# Side-chain swaps in an antibody Fv against a Hymenobacter STAS/SEC14 protein

An arginine in a loop marks one side of the site on the target, a STAS/SEC14 domain-containing protein from Hymenobacter. Two helical stretches, their adjoining loops and the end of the chain make up the surface. All structures and outcomes here come from a prediction model, and no binding was measured.

Target sequence: MLRLLYHSPTLSIEADEYHGWLYANWRHVPGLPAVQGGCAAILDCLQQTGYCRILNDNRLVCSLWAEAAEWVGRTFMPQLDAAGVRHLAWINARSMYGRLSSSQAVAYTERPHTRLFDDYAEAVAWLRAAEGP

Starting Fv: VH: DVQLQESGPSLVKPSQTLSLTCSVTGDVIKVNRLSWIRKFPGNRLEYMGYVDFDGETAYNPSLKSRISITRDTSKNQYYLDLNSVTTEDTATYYCANVHFQYWGQGTLVTVSA VL: DIVLTQSPATLSVTPGNSVSLSCRASQSVETLLHWYQQKSHESPRLLIKFANLLQSGIPSRFSGSGSGTDFTLSINSVETEDFGMYFCQQTARKHQTFGGGTKLEIK

The predicted pose of the binder on its target:
Amino acid sequence: MLRLLYHSPTLSIEADEYHGWLYANWRHVPGLPAVQGGCAAILDCLQQTGYCRILNDNRLVCSLWAEAAEWVGRTFMPQLDAAGVRHLAWINARSMYGRLSSSQAVAYTERPHTRLFDDYAEAVAWLRAAEGP
Amino acid sequence: DVQLQESGPSLVKPSQTLSLTCSVTGDVIKVNRLSWIRKFPGNRLEYMGYVDFDGETAYNPSLKSRISITRDTSKNQYYLDLNSVTTEDTATYYCANVHFQYWGQGTLVTVSA
Amino acid sequence: DIVLTQSPATLSVTPGNSVSLSCRASQSVETLLHWYQQKSHESPRLLIKFANLLQSGIPSRFSGSGSGTDFTLSINSVETEDFGMYFCQQTARKHQTFGGGTKLEIK
């Protein structure tokens, strides 16, 4: 059901072959270069799968990545849109700083359609309701 | 892997409609969005438009009065219709997937009396 | 329309030397700029996506840089198989556009 596509100390990416979306699970946030590297891996996995929905999980992120938030919002989100991503369900970090960073990133763009969640099951339900290929 | 292949007439008379088919085999989900691109004599590339997996289209403004891009998901085929062609529409026509990583081989269409 | 201007139109190089190809956009395309190679009688081949993301199977001597309006494709130590046409493409707008191309040829 889940097939591993990419793994690093910072990020694992799995193809959810039952739902037809990418599951990106982040763990450490050492800074902007690591964020950029993980985002490049996500783009590569989109090309491998052709999926248009992403479940982005930050529950294990325990540090502030605010310096990357603008880059994610202004650069990465438009890249996702250009790569055909329609919906992004983003599960918040447990920490206040991670939550602030996610909110900042999402505020920079309207596309892809992005929604923040605290609960995994609610994120999955929302993403399932979105149409995919 | 996914494979795309263009097919259709190689010669079309002026004022007629140019109709091409892009057939997709293999891992068809990787198409997601199908684009048509053409290359004119002299190596100039022109983006013509796309049809998305949900049927949404977008067309080159210079072509929008003459172009139609459609699909038949049951056959994994995509179609280009270009109305009222002139000799200036002579080009090699390509189809490509959403990431532009898979392209058909291209088909040369000559518009001549 | 966003116009992409590629320079030079033709670039002659001796194999083993390095080159840089320029693509300039009439309006900012941020990082939504991509590079292709096209050899005679072949379909375009994607080299670089999003200004600097090298595609799988493309030799590491290729690299891309830039953002906004000014972009560069670099080829370190050009090999004989690299000769052909190079195009840039923007996807920042629904109407996408290509540059006029740079021909890379043997000196």
């Amino acid at each position: 059901m889940l097939r591993l596509l990419y793994h690093s100390p910072t990020l694992s990416i799995e193809a959810d072959e039952y739902h037809g979306w990418l599951y990106a699970n982040w763990r450490h946030v050492p800074g902007l270069p690591a964020v950029q590297g993980g985002c490049a891996a996500i783009l590569d996995c989109l090309q491998q799968t052709g999926y248009c929905r992403i479940l982005n999980d930050n529950r294990l992120v325990c540090s502030l990545w605010a310096e990357a938030a603008e880059w994610v919002g202004r650069t990465f989100m438009p890249q996702l849109d250009a790569a055909g991503v329609r919906h992004l369900a983003w599960i918040n970090a447990r920490s206040m700083y991670g939550r602030l960073s996610s909110s900042q990133a999402v505020a920079y763009t309207e596309r892809p359609h992005t929604r923040l969640f605290d609960d995994y099951a609610e994120a999955v339900a929302w993403l399932r309701a979105a149409e995919g290929p | 892997d996914v494979q795309l292949q263009e097919s259709g007439p190689s010669l079309v008379k002026p004022s007629q409609t140019l109709s091409l088919t892009c057939s997709v085999t293999g891992d068809v989900i990787k198409v997601n969005r199908l684009s048509w691109i053409r290359k004119f004599p002299g190596n100039r590339l022109e983006y013509m438009g796309y049809v998305d997996f949900d049927g949404e289209t977008a067309y080159n403004p210079s072509l929008k009065s003459r172009i139609s891009i459609t699909r038949d998901t049951s056959k994994n085929q995509y179609y280009l219709d270009l109305n009222s062609v002139t000799t200036e529409d002579t080009a090699t026509y390509y189809c490509a997937n959403v990431h532009f990583q898979y392209w058909g081989q291209g088909t040369l269409v000559t518009v001549s009396a | 329309d966003i116009v992409l201007t590629q320079s030079p139109a033709t670039l002659s190089v001796t194999p083993g030397n390095s080159v840089s190809l320029s693509c300039r956009a009439s309006q900012s395309v941020e990082t939504l700029l991509h590079w292709y190679q096209q050899k005679s009688h072949e379909s375009p081949r994607l080299l670089i996506k999003f200004a600097n993301l090298l595609q799988s199977g493309i030799p590491s001597r290729f690299s891309g840089s830039g953002s906004g309006t000014d972009f560069t494709l670099s080829i370190n130590s050009v090999e004989t198989e690299d000769f052909g046409m190079y195009f840039c493409q923007q996807t920042a707008r629904k109407h996408q556009t290509f540059g006029g191309g740079t021909k890379l040829e043997i000196k």

Antibody residues are labelled HC (heavy chain) or LC (light chain) and numbered sequentially along each chain; unlabelled residues belong to the target. Each mutant is compared with the parent sequence, the best design up to that point.

## The Arg86 loop and the helical face

The first mutant combines HC N32L, HC D54P and LC F50I. In the parent sequence, HC Asn32 hydrogen-bonds to the Gly50 backbone, HC Asp54 forms a salt bridge with Arg86, and LC Phe50 rests against Leu43 and Gln79. The mutant is a far poorer predicted binder and cannot be placed reliably on the target. Lost polar contacts, a proline-constrained loop or the missing ring could each be responsible.

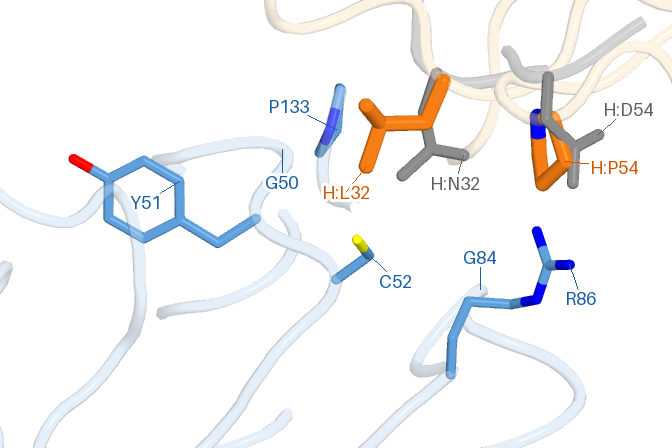
HC N32L and HC D54P overlaid on the parent pose near Gly50 and Arg86, with old side chains gray, new ones orange and target residues blue. Here and below, any dashes link polar atoms that lie close in one sampled model; the description keeps to bonds found in a majority of the models.

HC I29L alters a residue lying against Tyr51, while LC F50N replaces the ring beside Leu43 and Gln79. The pair is computed to be strongly unfavorable, leaving no dependable pose. Leucine is a conservative replacement, so the small, polar asparagine is the likelier cause.

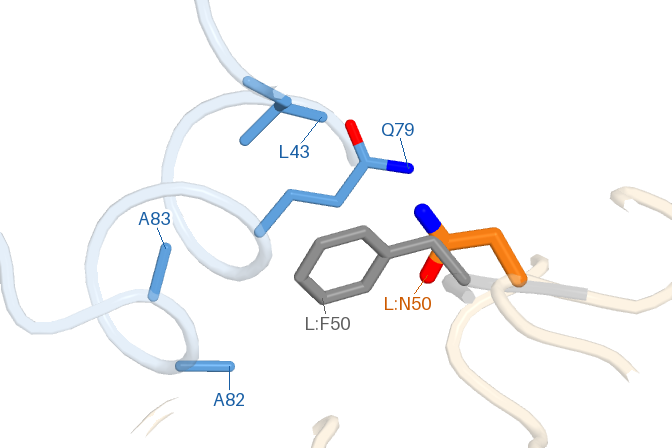
LC F50N beside Leu43, Gln79, Ala82 and Ala83.

Next come HC Q101L, at a residue that grazes Gln47, and LC L32K, at one that covers Pro78 and Gln79. Predicted binding is much poorer, and the pose is uncertain. A charge set against the nonpolar proline ring may be costly, although the swaps are not tested apart.

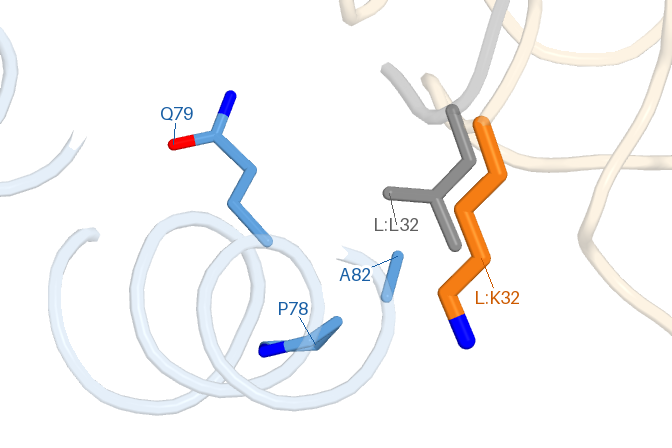
LC L32K facing Pro78, Gln79 and Ala82.

HC D52N changes another salt-bridge partner of Arg86, and LC L53V shortens the side chain touching Ala40. This is a far poorer predicted binder, with no well-defined complex. Both swaps are chemically modest, which suggests that the charge, the leucine's reach or both matter.

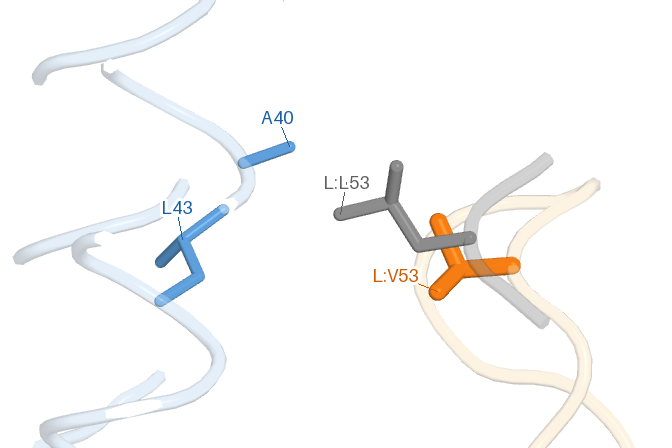
LC L53V near Ala40 and Leu43.

HC D52I replaces the same Arg86 partner, now with HC Q101A at the edge of Gln47. The combination is computed to be highly unfavorable, and no reliable pose emerges. Both HC Asp52 mutants remove an acid beside the arginine, a plausible shared cause.

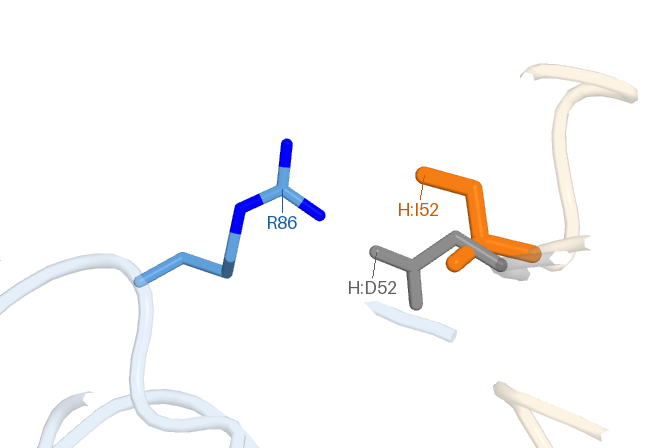
HC D52I laid onto the parent pose beside Arg86.

## The target's tail and the Pro78 edge

HC F53Y adds a hydroxyl to the CDR-H2 ring that contacts Cys52, Arg86, Gly132 and Pro133. With it, HC V98I enlarges a CDR-H3 residue just within reach of Ala83 and Gly84. The mutant is a far better predicted binder, and both swaps are carried forward. HC Tyr53 lies against Cys52 and Arg86, HC Ile98 remains in marginal contact, and LC Leu32 gains packing with Ala82. These small shifts do not readily explain so large a gain.

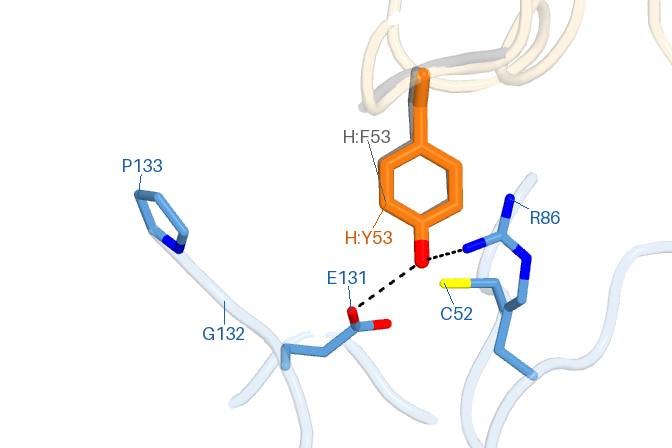
HC F53Y among Cys52, Arg86, Glu131, Gly132 and Pro133.

HC Q101N shortens the amide near Gln47, and LC E30L replaces an acid that only brushes Arg74 and Pro78. The pair is computed to be favorable and joins the parent sequence. HC Asn101 still makes little contact, whereas LC Leu30 settles against Pro78. That added nonpolar contact may account for the improvement.

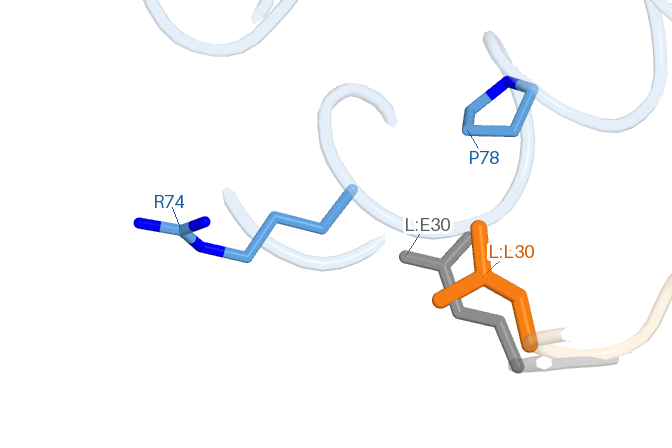
LC E30L next to Arg74 and Pro78.

HC N32A removes the amide bonded to the Gly50 backbone, and LC L30Y puts a ring in place of the leucine on Pro78. The result is a poorer predicted binder. HC Ala32 only skims the target, LC Tyr30 finds no steady partner, and HC Tyr53 loses a hydrogen bond it makes to Arg86 in the parent sequence. Together these losses appear to outweigh new packing between HC Ile98 and Ala83.

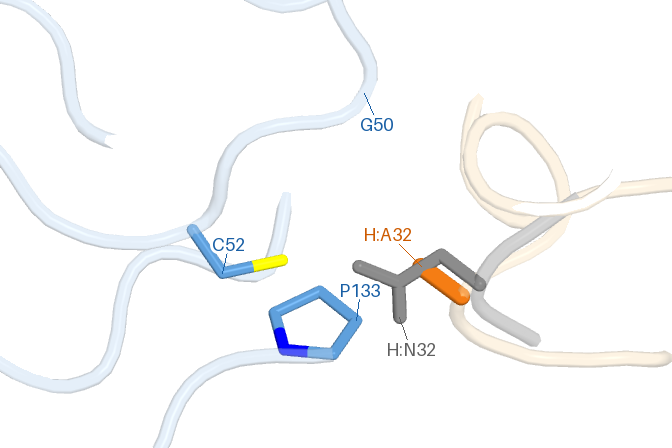
HC N32A near Gly50, Cys52 and Pro133.

## CDR-H3 and CDR-H2, from Gln47 to Arg86

HC I98K and HC N101Y alter residues loosely touching Ala83 and Gly84, and Gln47, respectively; LC L53I reshapes the contact with Ala40. The set is computed to be strongly unfavorable and yields no trustworthy pose. CDR-H3 may lack room for a charge or a large ring, though the LC swap could also contribute.

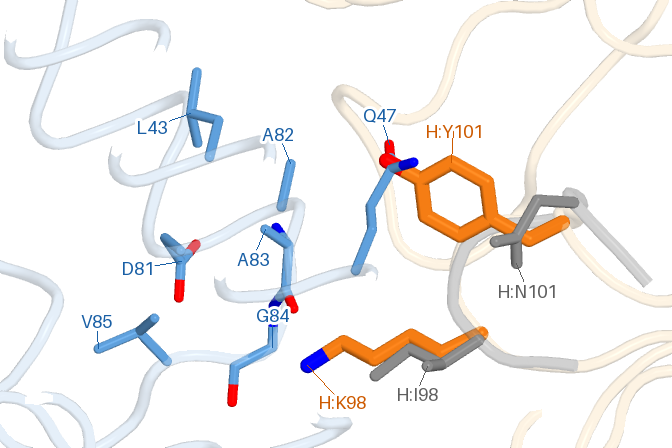
HC I98K and HC N101Y superimposed on the parent pose near Gln47, Ala83 and Gly84.

HC Y53W enlarges the ring that meets Cys52, Arg86 and the tail, while HC D54N neutralizes a salt-bridge partner of Arg86. Predicted binding is about the same, so the parent sequence stays. HC Trp53 lies along Glu131, Gly132 and Pro133, and HC Asn54 scarcely reaches Arg86. This salt bridge seems dispensable, at least with tryptophan alongside.

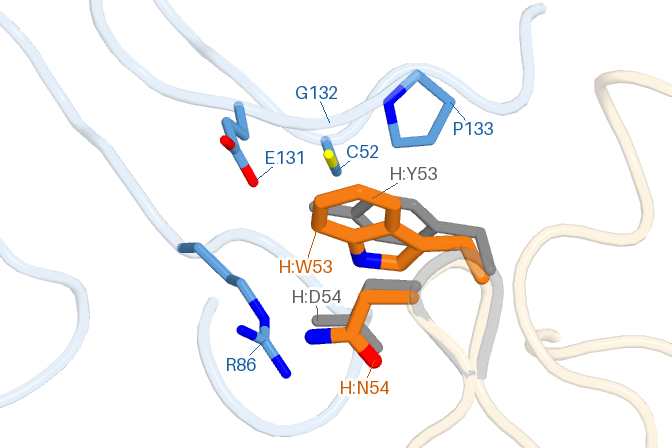
HC Y53W and HC D54N with Cys52, Arg86 and Glu131 through Pro133.

The next mutant carries HC D54Q at that salt bridge, LC L30A at the Pro78 contact, and HC H99T. HC His99 hydrogen-bonds to the Leu46 backbone and nestles among Leu46, Gln47 and Ala83. This is a much poorer predicted binder, whose placement is unresolved. Threonine is probably too short to span both helices as histidine does, but the other swaps may add to the loss.

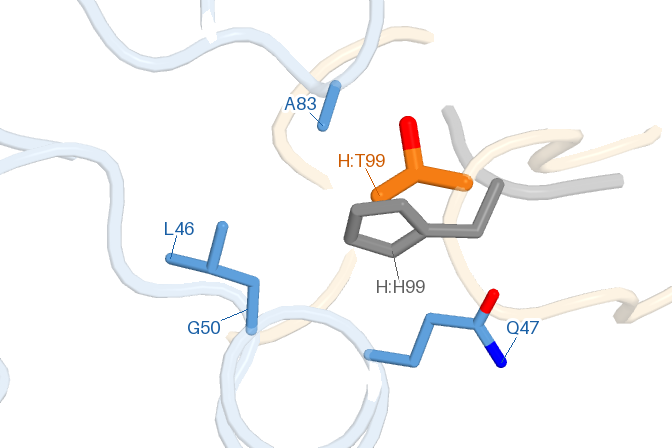
HC H99T on the parent pose among Leu46, Gln47, Gly50 and Ala83.

## The Asp44 to Tyr51 stretch and the aromatic contacts

HC I29L and HC K30L change residues that touch Tyr51 and hydrogen-bond to the Gln48 backbone, respectively. LC K49Q alters a framework residue at the fringe of Gln47. The swaps are computed to be roughly neutral and are not kept. HC Leu29 makes only glancing contact, but HC Leu30 meets Thr49, LC Gln49 hydrogen-bonds to Gln47, and LC Phe50 reaches Ala83. Gains seem to balance losses. Tolerance of HC I29L here also points to LC F50N as the earlier liability.

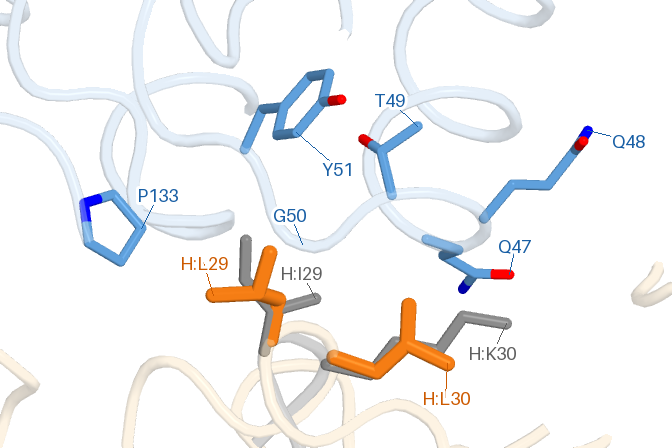
HC K30L and HC I29L along Gln47 through Tyr51, with Pro133 nearby.

HC Y53W returns at the ring by Arg86 and the tail, paired with LC F50K at the ring on Leu43 and Gln79. A far poorer predicted binder results, with no settled pose. Because the tryptophan is tolerated in an earlier mutant, suspicion falls on the lysine, which puts a charge where an aromatic face lay.

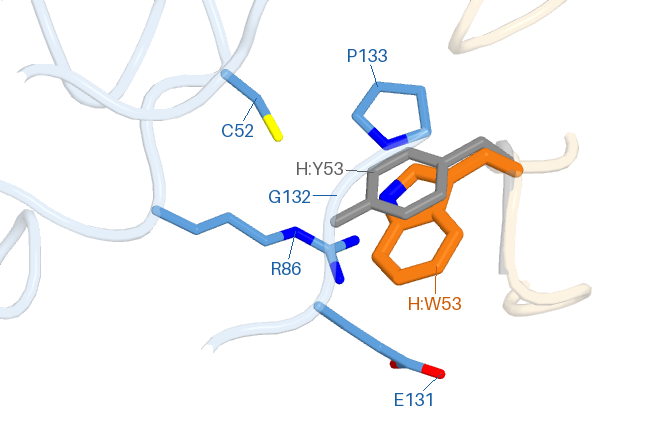
HC Y53W overlaid on the parent pose by Cys52, Arg86 and Glu131 through Pro133.

HC I29K replaces the residue against Tyr51, while LC K49R and LC T91K change residues in faint contact with Gln47 and Ala82, respectively. This mutant is a better predicted binder and becomes the parent sequence. LC Arg49 forms a salt bridge with Asp44, and LC Lys91 lies against Ala82 and hydrogen-bonds to its backbone. HC Lys29 merely grazes Gly50. Elsewhere, HC Asn32 gains contact with Pro133 and HC Ile98 with Ala83, although HC Arg33 comes close to the like-charged Arg86. The new LC contacts are a plausible source of the gain, but no swap is isolated.

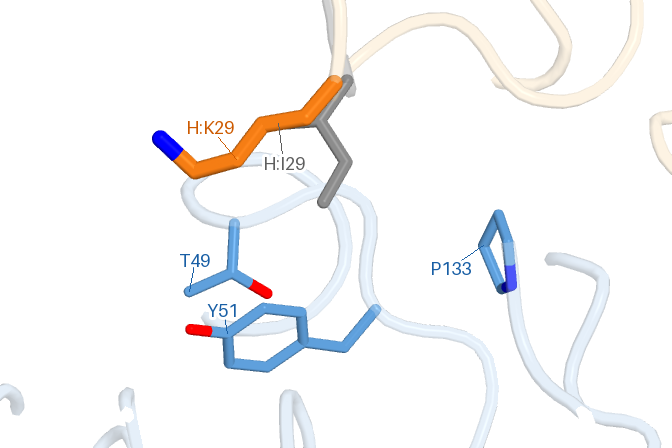
HC I29K near Thr49, Tyr51 and Pro133.

HC Y53H changes the ring that now hydrogen-bonds to both Arg86 and the Glu131 backbone. It comes with HC H99N, at the histidine between Leu46 and Ala83, and LC T31I, at a hydrogen-bond partner of Gln79. The combination is computed to be very unfavorable, and its pose cannot be assigned with confidence. Loss of HC His99 is again a candidate cause, though all the swaps disturb polar contacts.

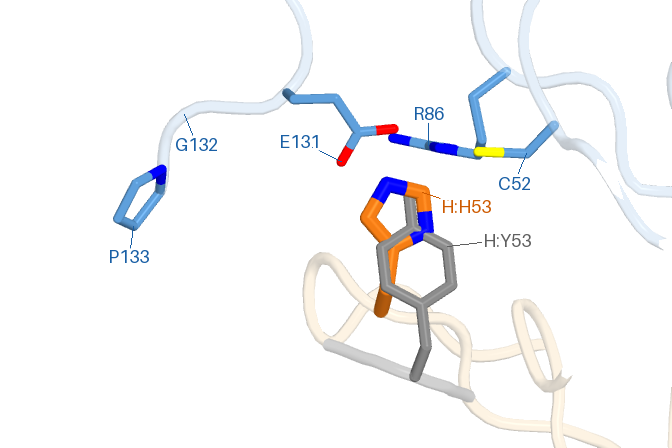
HC Y53H beside Cys52, Arg86 and Glu131 through Pro133.

HC Y53F and LC R49K restore starting residues, removing the hydroxyl by Arg86 and Glu131 and changing the partner of Asp44. Predicted binding is essentially unchanged, and the parent sequence is retained. HC Phe53 keeps the ring packing, while LC Lys49 pairs with Asp44 and hydrogen-bonds to Gln47. HC Ile98 loses its packing with Ala83, and HC Asp54 nears the like-charged Glu131. The hydroxyl appears optional in this setting, which cautions against crediting HC F53Y alone for the earlier gain.

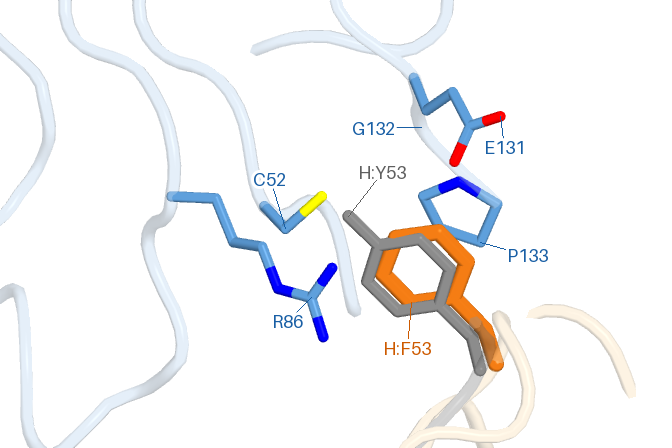
HC Y53F with Cys52, Arg86 and Glu131 through Pro133.

## The whole interface

The best design carries HC I29K, F53Y, V98I and Q101N with LC E30L, K49R and T91K. It is a far better predicted binder than the starting Fv, and its interface is modelled with confidence.

Final Fv: VH: DVQLQESGPSLVKPSQTLSLTCSVTGDVKKVNRLSWIRKFPGNRLEYMGYVDYDGETAYNPSLKSRISITRDTSKNQYYLDLNSVTTEDTATYYCANIHFNYWGQGTLVTVSA VL: DIVLTQSPATLSVTPGNSVSLSCRASQSVLTLLHWYQQKSHESPRLLIRFANLLQSGIPSRFSGSGSGTDFTLSINSVETEDFGMYFCQQKARKHQTFGGGTKLEIK

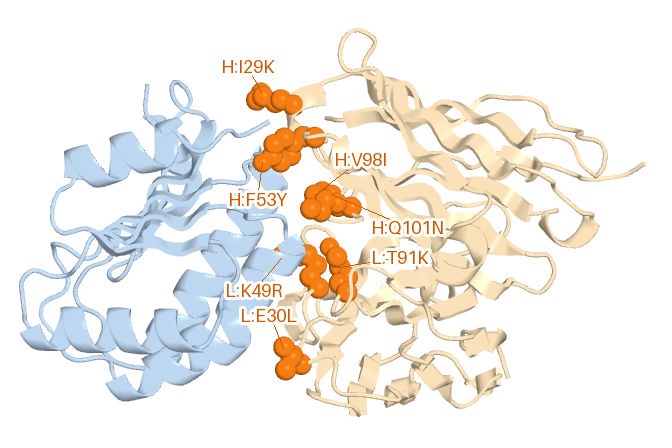
The final complex, with the target pale blue, the binder pale orange and side chains that differ from the start as orange spheres.

The predictions favor acids around Arg86, supplied by HC Asp52, HC Asp54 and HC Glu56, of which HC Asp54 appears replaceable. Beside them, HC position 53 suits a large aromatic ring against the target's tail. On the helices, they favor HC His99 between Leu46 and Ala83, LC Phe50 on Leu43 and Gln79, and leucines at LC positions 30 and 32 over Pro78 and at LC position 53 by Ala40. Favored polar contacts include HC Asn32 to the Gly50 backbone, LC Thr31 to Gln79, a basic residue at LC position 49 near Asp44, and LC Lys91 to the Ala82 backbone. HC positions 29 and 30 are more permissive.

The predictions argue against removing the HC Asp52 charge, replacing HC His99 or LC Phe50, and placing lysine on nonpolar contacts such as LC position 32 or HC position 98. Because every mutant combines swaps, each of these single-position preferences is an inference.